# Tuning a minibinder against a Listeria DegV protein

The starting design was a 93-residue minibinder, mostly helical with two short strands, set against a DegV family protein from Listeria.

Target: MSYSRKSEQQKKAFRRIDGLLAEAVENGQAQQAYIVHGNCYEKAETWKAELQVAHPHVDFKISYFGPVIATHLGAGSLALVWTIK

Starting binder: QGLTPEEFRELARHPQMIIILPDGSVHEDGKPPPSLDRELEEIREAIRREIARLLRERPGNADLRRFFAQLEAARSPSGWLVVLIAFEEYLRQ

This is the structural model for those sequences.
């Protein structure tokens, strides 16, 4: 039960972010975006590839959390941040 | 593959960061009840102390003064996290 809830939470989290990003792109608020990861580059790269297909005009790049932030958030953490150019 | 100074300046203008933790919980600025508020405050304070420490050693360093001022001016977790990411990248240089 509990581990199944965590998997469902992750799916909801990604769907939530997808909606927020799509809204931001539509409103002209997302022209450049960074996928930031805590020691999970392959996840970040997969996510970037999916987002780039969905939003071909957004400039996506990958960055990573440094030691202070990563220690607090944990390995496997992901973030998406966007802005205008 | 970190943020460049130009990329940091662009992100700092209108930051909006969404964080997914390993357990699947999500942080968005202003969304209650945020389970990350204490964790984010701890991160902010830890890095604020580190910048202040480095400034005591190098009080004329323009980059450190800029990071400290930007961190103090930031009004949201997205705002100060962008500063913190850029600061950690600066330390790697």
């Amino acid at each position: 039960m509990s581990y199944s809830r965590k998997s469902e939470q992750q799916k909801k989290a990604f769907r939530r972010i997808d909606g927020l990003l799509a809204e931001a792109v539509e409103n002209g608020q997302a022209q450049q975006a960074y996928i930031v990861h805590g020691n999970c580059y392959e996840k970040a790269e997969t996510w970037k590839a999916e987002l780039q297909v969905a939003h071909p005009h957004v400039d996506f790049k990958i960055s990573y959390f440094g030691p202070v932030i990563a220690t607090h958030l944990g390995a496997g953490s992901l973030a998406l941040v966007w802005t205008i150019k | 593959q970190g943020l460049t100074p130009e990329e940091f300046r662009e992100l700092a203008r209108h930051p909006q960061m969404i964080i997914i933790l390993p357990d699947g919980s999500v942080h968005e600025d202003g969304k209650p009840p945020p389970s990350l508020d204490r964790e984010l405050e701890e991160i902010r304070e830890a890095i604020r102390r580190e910048i202040a420490r480095l400034l005591r050693e190098r009080p004329g360093n323009a980059d450190l003064r800029r990071f400290f001022a930007q961190l103090e001016a930031a009004r949201s977790p997205s705002g100060w996290l962008v500063v913190l990411i850029a600061f950690e990248e600066y330390l790697r240089q």

The binder's first strand paired with the target's L78, L80 and W82, while its I18 and I20 reached a target helix. Binder helix 1 lay over target Y34, and helices 2 and 4 flanked the target stretch from Y64 to L73.

Every structure and outcome here was predicted, not measured. Substitutions are always in the binder, and each variant was compared with the parent, the best design so far.

## 1. Q16V + I47V

Strand residue Q16 paired with target W82, and I47 in helix 2 touched target V68. The predicted effect was favorable for binding, and both substitutions were kept. The valines preserved those contacts, while V16 and binder H14 gained target I84. Valine's liking for strands may have helped, though neither substitution was tested alone.

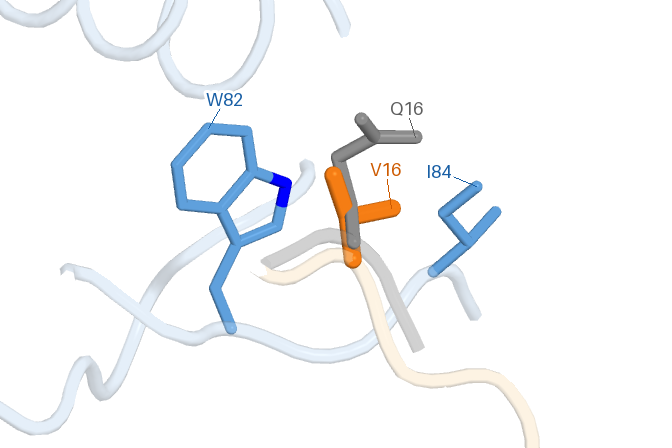
Q16V beside target W82 and I84, with the old side chain gray, the new one orange and target residues blue. Each close-up shows one of several predicted models, with close polar atoms joined by dashes; the description keeps to bonds found in a majority of the models.

## 2. E28Q + E88K

Loop residue E28 formed a salt bridge with target R16; E88 in helix 4 hydrogen-bonded to the backbone of target G66 and V68. Compared with the parent, the variant gave looser predicted binding. Q28 retained only a hydrogen bond to R16, and K88 lost the backbone bonds. Either missing carboxylate could have mattered.

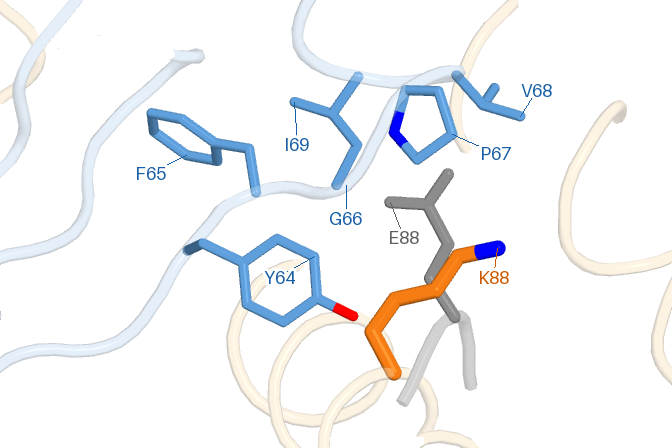
E88K and target residues Y64 through I69.

## 3. E10R + E39Y

E10 in helix 1 grazed target T83, and E39 in helix 2 rested on target H72. There was reason to expect weaker binding. Yet R10 hydrogen-bonded to target Q32, and Y39 to the backbone of H72. Binder V16 lost target I84, but the contacts offered no clear explanation.

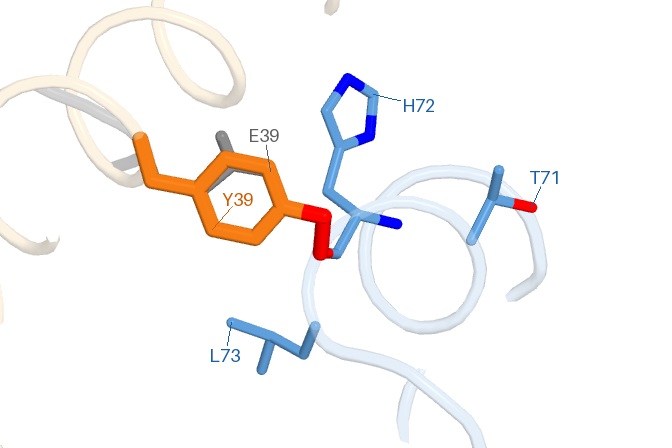
E39Y near target T71, H72 and L73.

## 4. E88L

E88 bonded to the backbone where the target's P67–I69 helix begins. Relative to the parent, predicted binding deteriorated sharply, and no reliable pose emerged. A helix's first turn exposes backbone NH groups that a carboxylate can cap. Leucine cannot, which probably explains the loss.

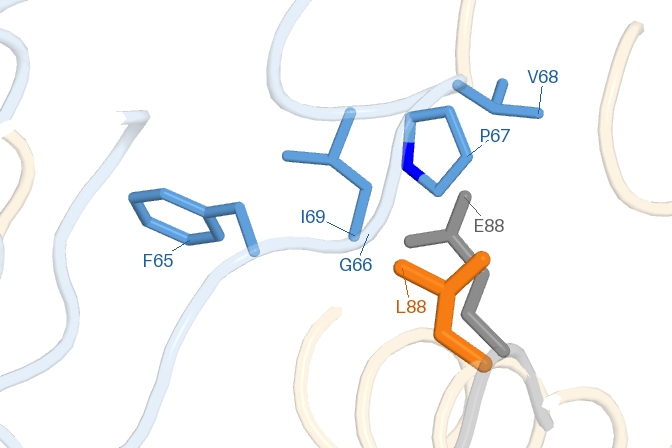
E88L laid onto the parent's pose, with target F65 through I69.

## 5. L81I + E88S

In helix 4, L81 brushed target I69, and E88 held the target backbone nearby. The pair appeared to impair modelled binding severely. I81 made no lasting contact, and S88 bonded only to target G66. Short, neutral serine was probably a poor cap, although L81I may share the blame.

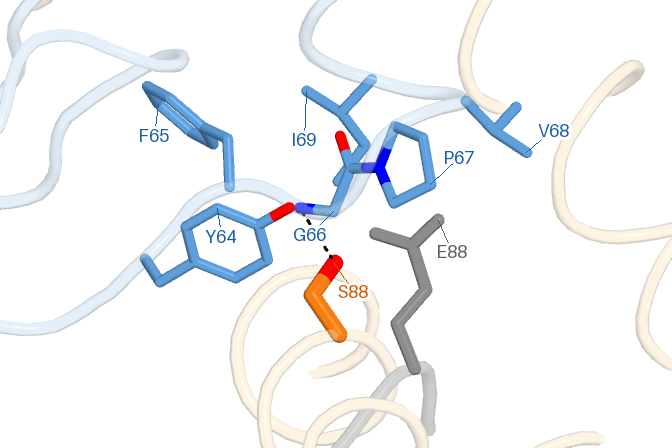
E88S and target residues Y64 through I69.

## 6. H14N

Loop residue H14 made backbone hydrogen bonds to target T83 and I84. The substitution seemed to help predicted binding and was carried forward. N14 made the same contacts, leaving the gain unexplained; asparagine may simply suit the loop's shape.

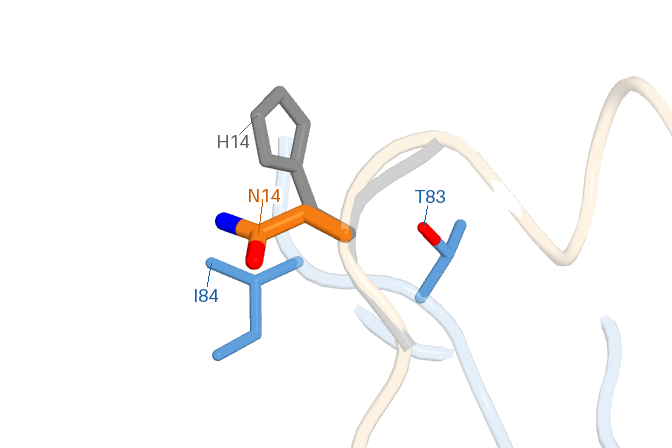
H14N beside target T83 and I84.

## 7. S25E + I43L

S25 in strand 2 skimmed target Q9, while I43 in helix 2 nestled against target I69, H72 and L73. The computed effect was unfavorable for binding. E25 found no stable partner, L43 missed L73, and binder V47 left target V68. The new charge or a shifted helix could have been responsible.

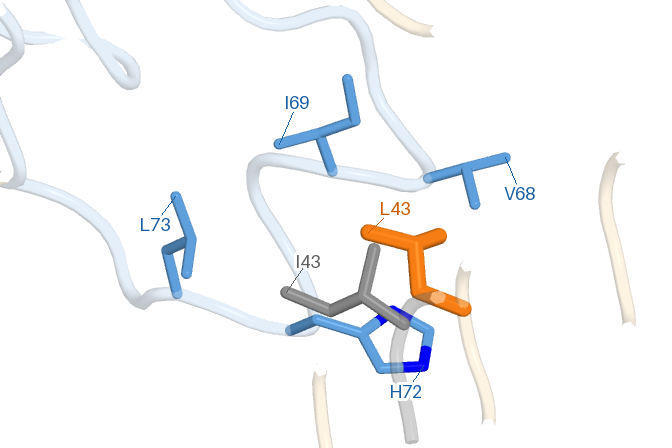
I43L among target V68, I69, H72 and L73.

## 8. E42N + I43H

E42 lay at the edge of target H72, beside I43 and its largely hydrophobic patch. This variant produced looser modelled binding than the parent. N42 had no consistent contact, H43 moved to target V68, and binder E88 lost its bond to that residue. Polar histidine may have crowded the site.

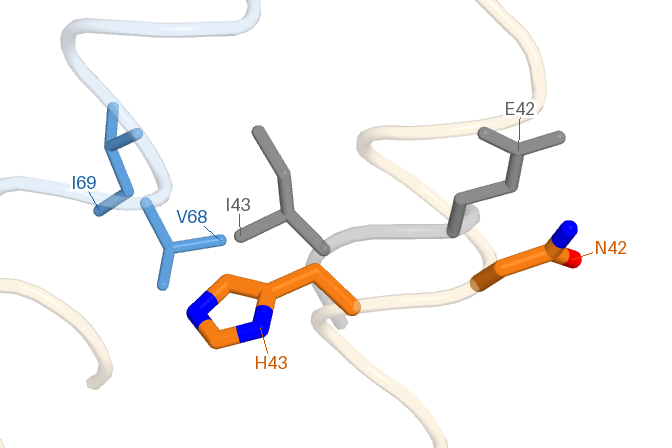
I43H and E42N with target V68 and I69, the parent laid onto the new pose.

## 9. G2P + I18F + I43A

G2, near the N-terminus, grazed target S63 and Y64. Strand residue I18 touched target I17, L20 and W82, and I43 touched target I69, H72 and L73. Binding was expected to weaken. P2 made no firm contact, F18 kept the same partners, and A43 reached only H72. Binder E28 lost target L20, perhaps displaced by the phenyl ring, but no single cause stood out.

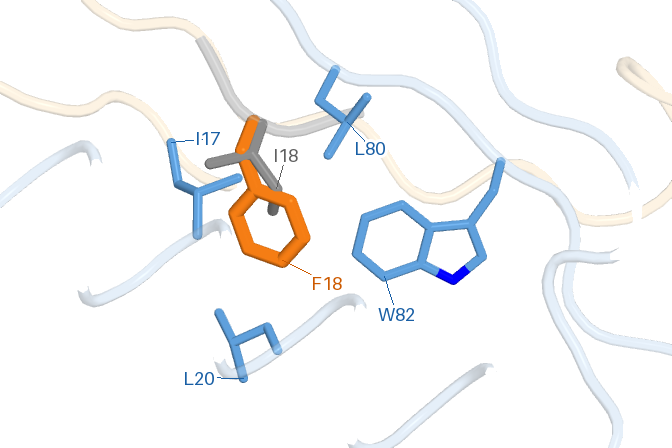
I18F among target I17, L20, L80 and W82.

## 10. P22L + L81Y + E88K

Loop residue P22 sat against target G74, G76 and S77, L81 brushed target I69, and E88 capped the target helix. Predicted binding deteriorated greatly, with no trustworthy pose. Losing E88 might have sufficed, though the two bulkier residues could also have clashed.

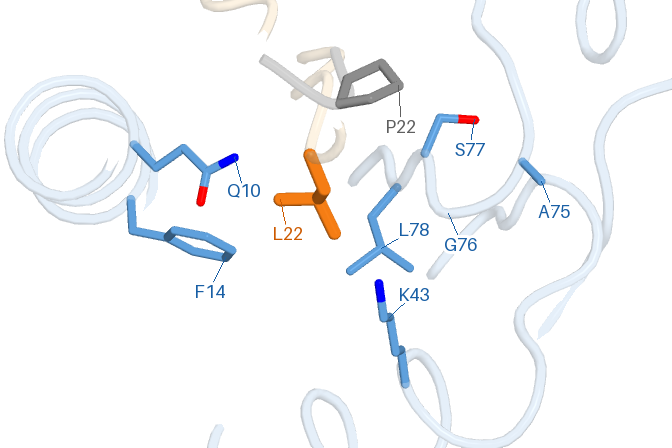
P22L with target Q10, F14, K43 and A75 through L78.

## 11. N14W + G24Y

N14 bonded through its backbone to target T83 and I84, and G24 in strand 2 lay near target Q9, Q10 and A13. The pair appeared to impair predicted binding badly, and the complex could not be placed with confidence. Either large ring may have lacked room or distorted the backbone.

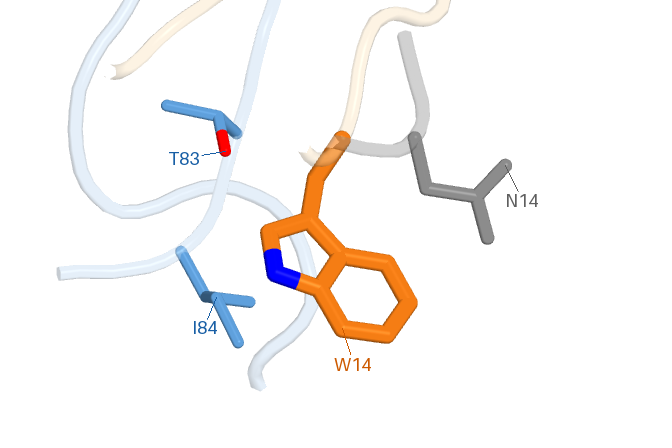
N14W beside target T83 and I84.

## 12. Q1E + L40F

Terminal Q1 lightly touched target I62, S63 and Y64, as L40 in helix 2 did target L73. The substitutions seemed to hurt computed binding greatly. Both new residues remained marginal, while binder P22 lost its bond to target Q10 and binder E28 left target L20. These small shifts hardly explained so large a drop.

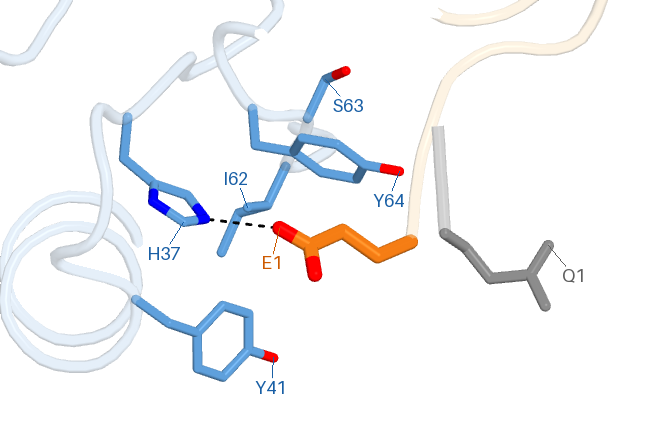
Q1E near target H37, Y41, I62, S63 and Y64.

## 13. E39R

E39 leaned on target H72 from helix 2. The predicted effect was about neutral for binding, so the parent stayed. R39 only skimmed target H72 and L73. Tolerance of a charge reversal suggested that this glutamate contributed little.

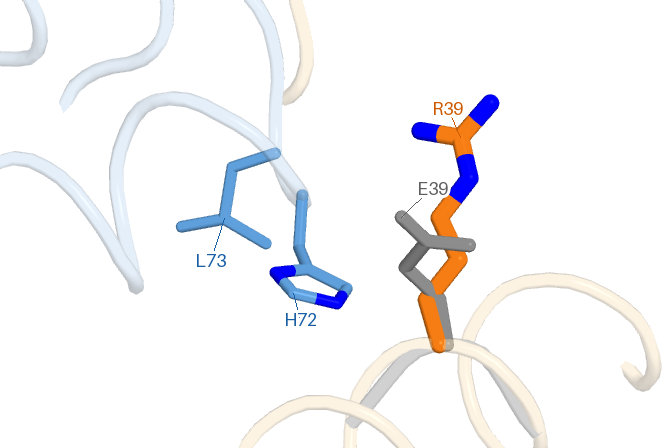
E39R beside target H72 and L73.

## 14. F8W + A46E

F8 in helix 1 had no regular target partner, and A46 in helix 2 just reached target H72. Modelled binding was roughly equivalent to the parent's, and neither substitution was kept. W8 grazed target S63, while E46 touched target V68 and hydrogen-bonded to H72. At this rim, the new bond may merely have replaced one with water.

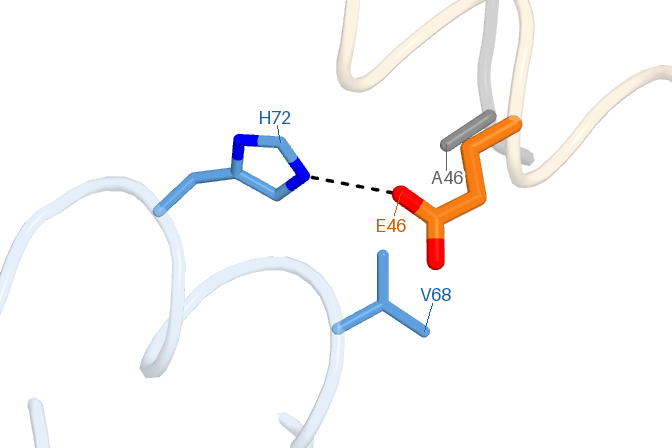
A46E beside target V68 and H72.

## 15. I43A

I43 filled the space beside target I69, H72 and L73. There was reason to expect binding neither stronger nor weaker, and the parent remained. A43 touched only H72, so isoleucine's bulk seemed dispensable. That pointed to G2P or I18F as the likelier problem in variant 9.

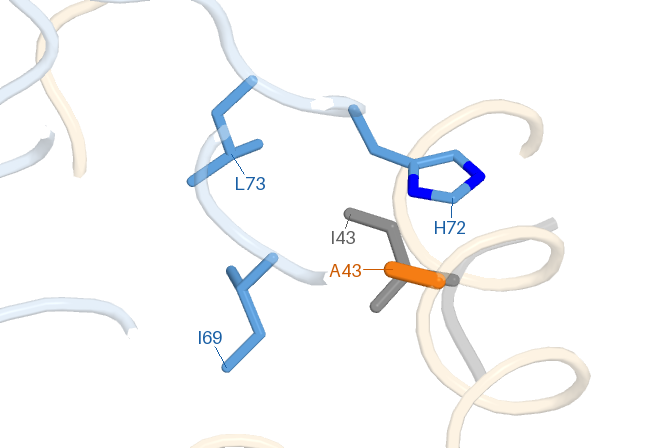
I43A with target I69, H72 and L73.

## 16. P22I

P22 fitted against target G74, G76 and S77, its backbone bonding to target Q10. Predicted binding deteriorated steeply. The pose shifted, I22 merely brushed target L73, and distant binder N14 lost its bond to target T83. Proline's compact, rigid ring probably seated this loop in a way isoleucine could not.

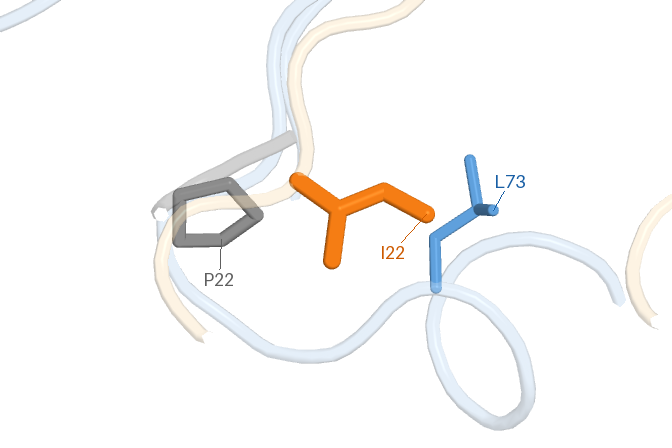
P22I and target L73, with the parent laid onto the new pose.

## 17. I18L + I43A + E89Q

I18 lay among target I17, L20 and W82, I43 met target I69, H72 and L73, and E89 in helix 4 grazed target Y64. The combination appeared to improve predicted binding and was kept. L18 held the same partners and A43 only H72, while Q89 hydrogen-bonded to target S63 and the backbone of Y64. Glutamine's amide can both donate and accept, a plausible advantage, but I18L may also have contributed.

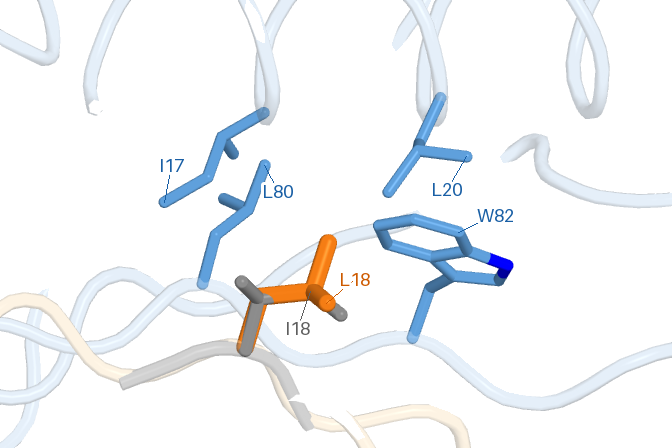
I18L among target I17, L20, L80 and W82.

## What this target wants

Variant 17 was the best overall, carrying H14N + Q16V + I18L + I43A + I47V + E89Q. Its modelled interface was confident, and its predicted binding far better than the starting design's.

Final binder: QGLTPEEFRELARNPVMLIILPDGSVHEDGKPPPSLDRELEEAREAVRREIARLLRERPGNADLRRFFAQLEAARSPSGWLVVLIAFEQYLRQ

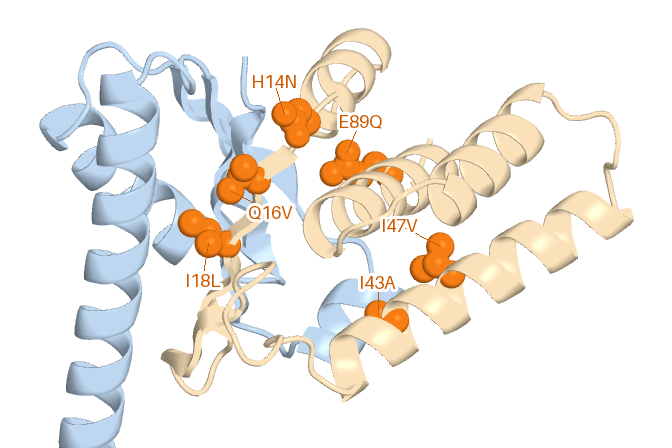
The final complex, target pale blue and binder pale orange, with side chains that differ from the start as orange spheres.

The predictions favored a binder strand paired with target L78, L80 and W82, with aliphatic side chains at binder positions 16, 18 and 20 covering target I84, W82 and the A13–L20 helix face. The clearest preferences in the binder were glutamate at 88, capping the target helix, and proline at 22, against the target's glycine-rich loop. Asparagine suited position 14, and the best design also had glutamine at 89 facing target S63 and Y64, and glutamate at 28 facing target R16.

Binder helix 2 offered less: arginine at 39 and alanine at 43 were tolerated, and extra bonds to target H72 came with no predicted gain. Above all, the predictions argued against replacing binder E88 or P22. Aromatic substitutions at binder positions 14, 18, 24, 39, 40 and 81 also occurred in poorer variants, though never alone.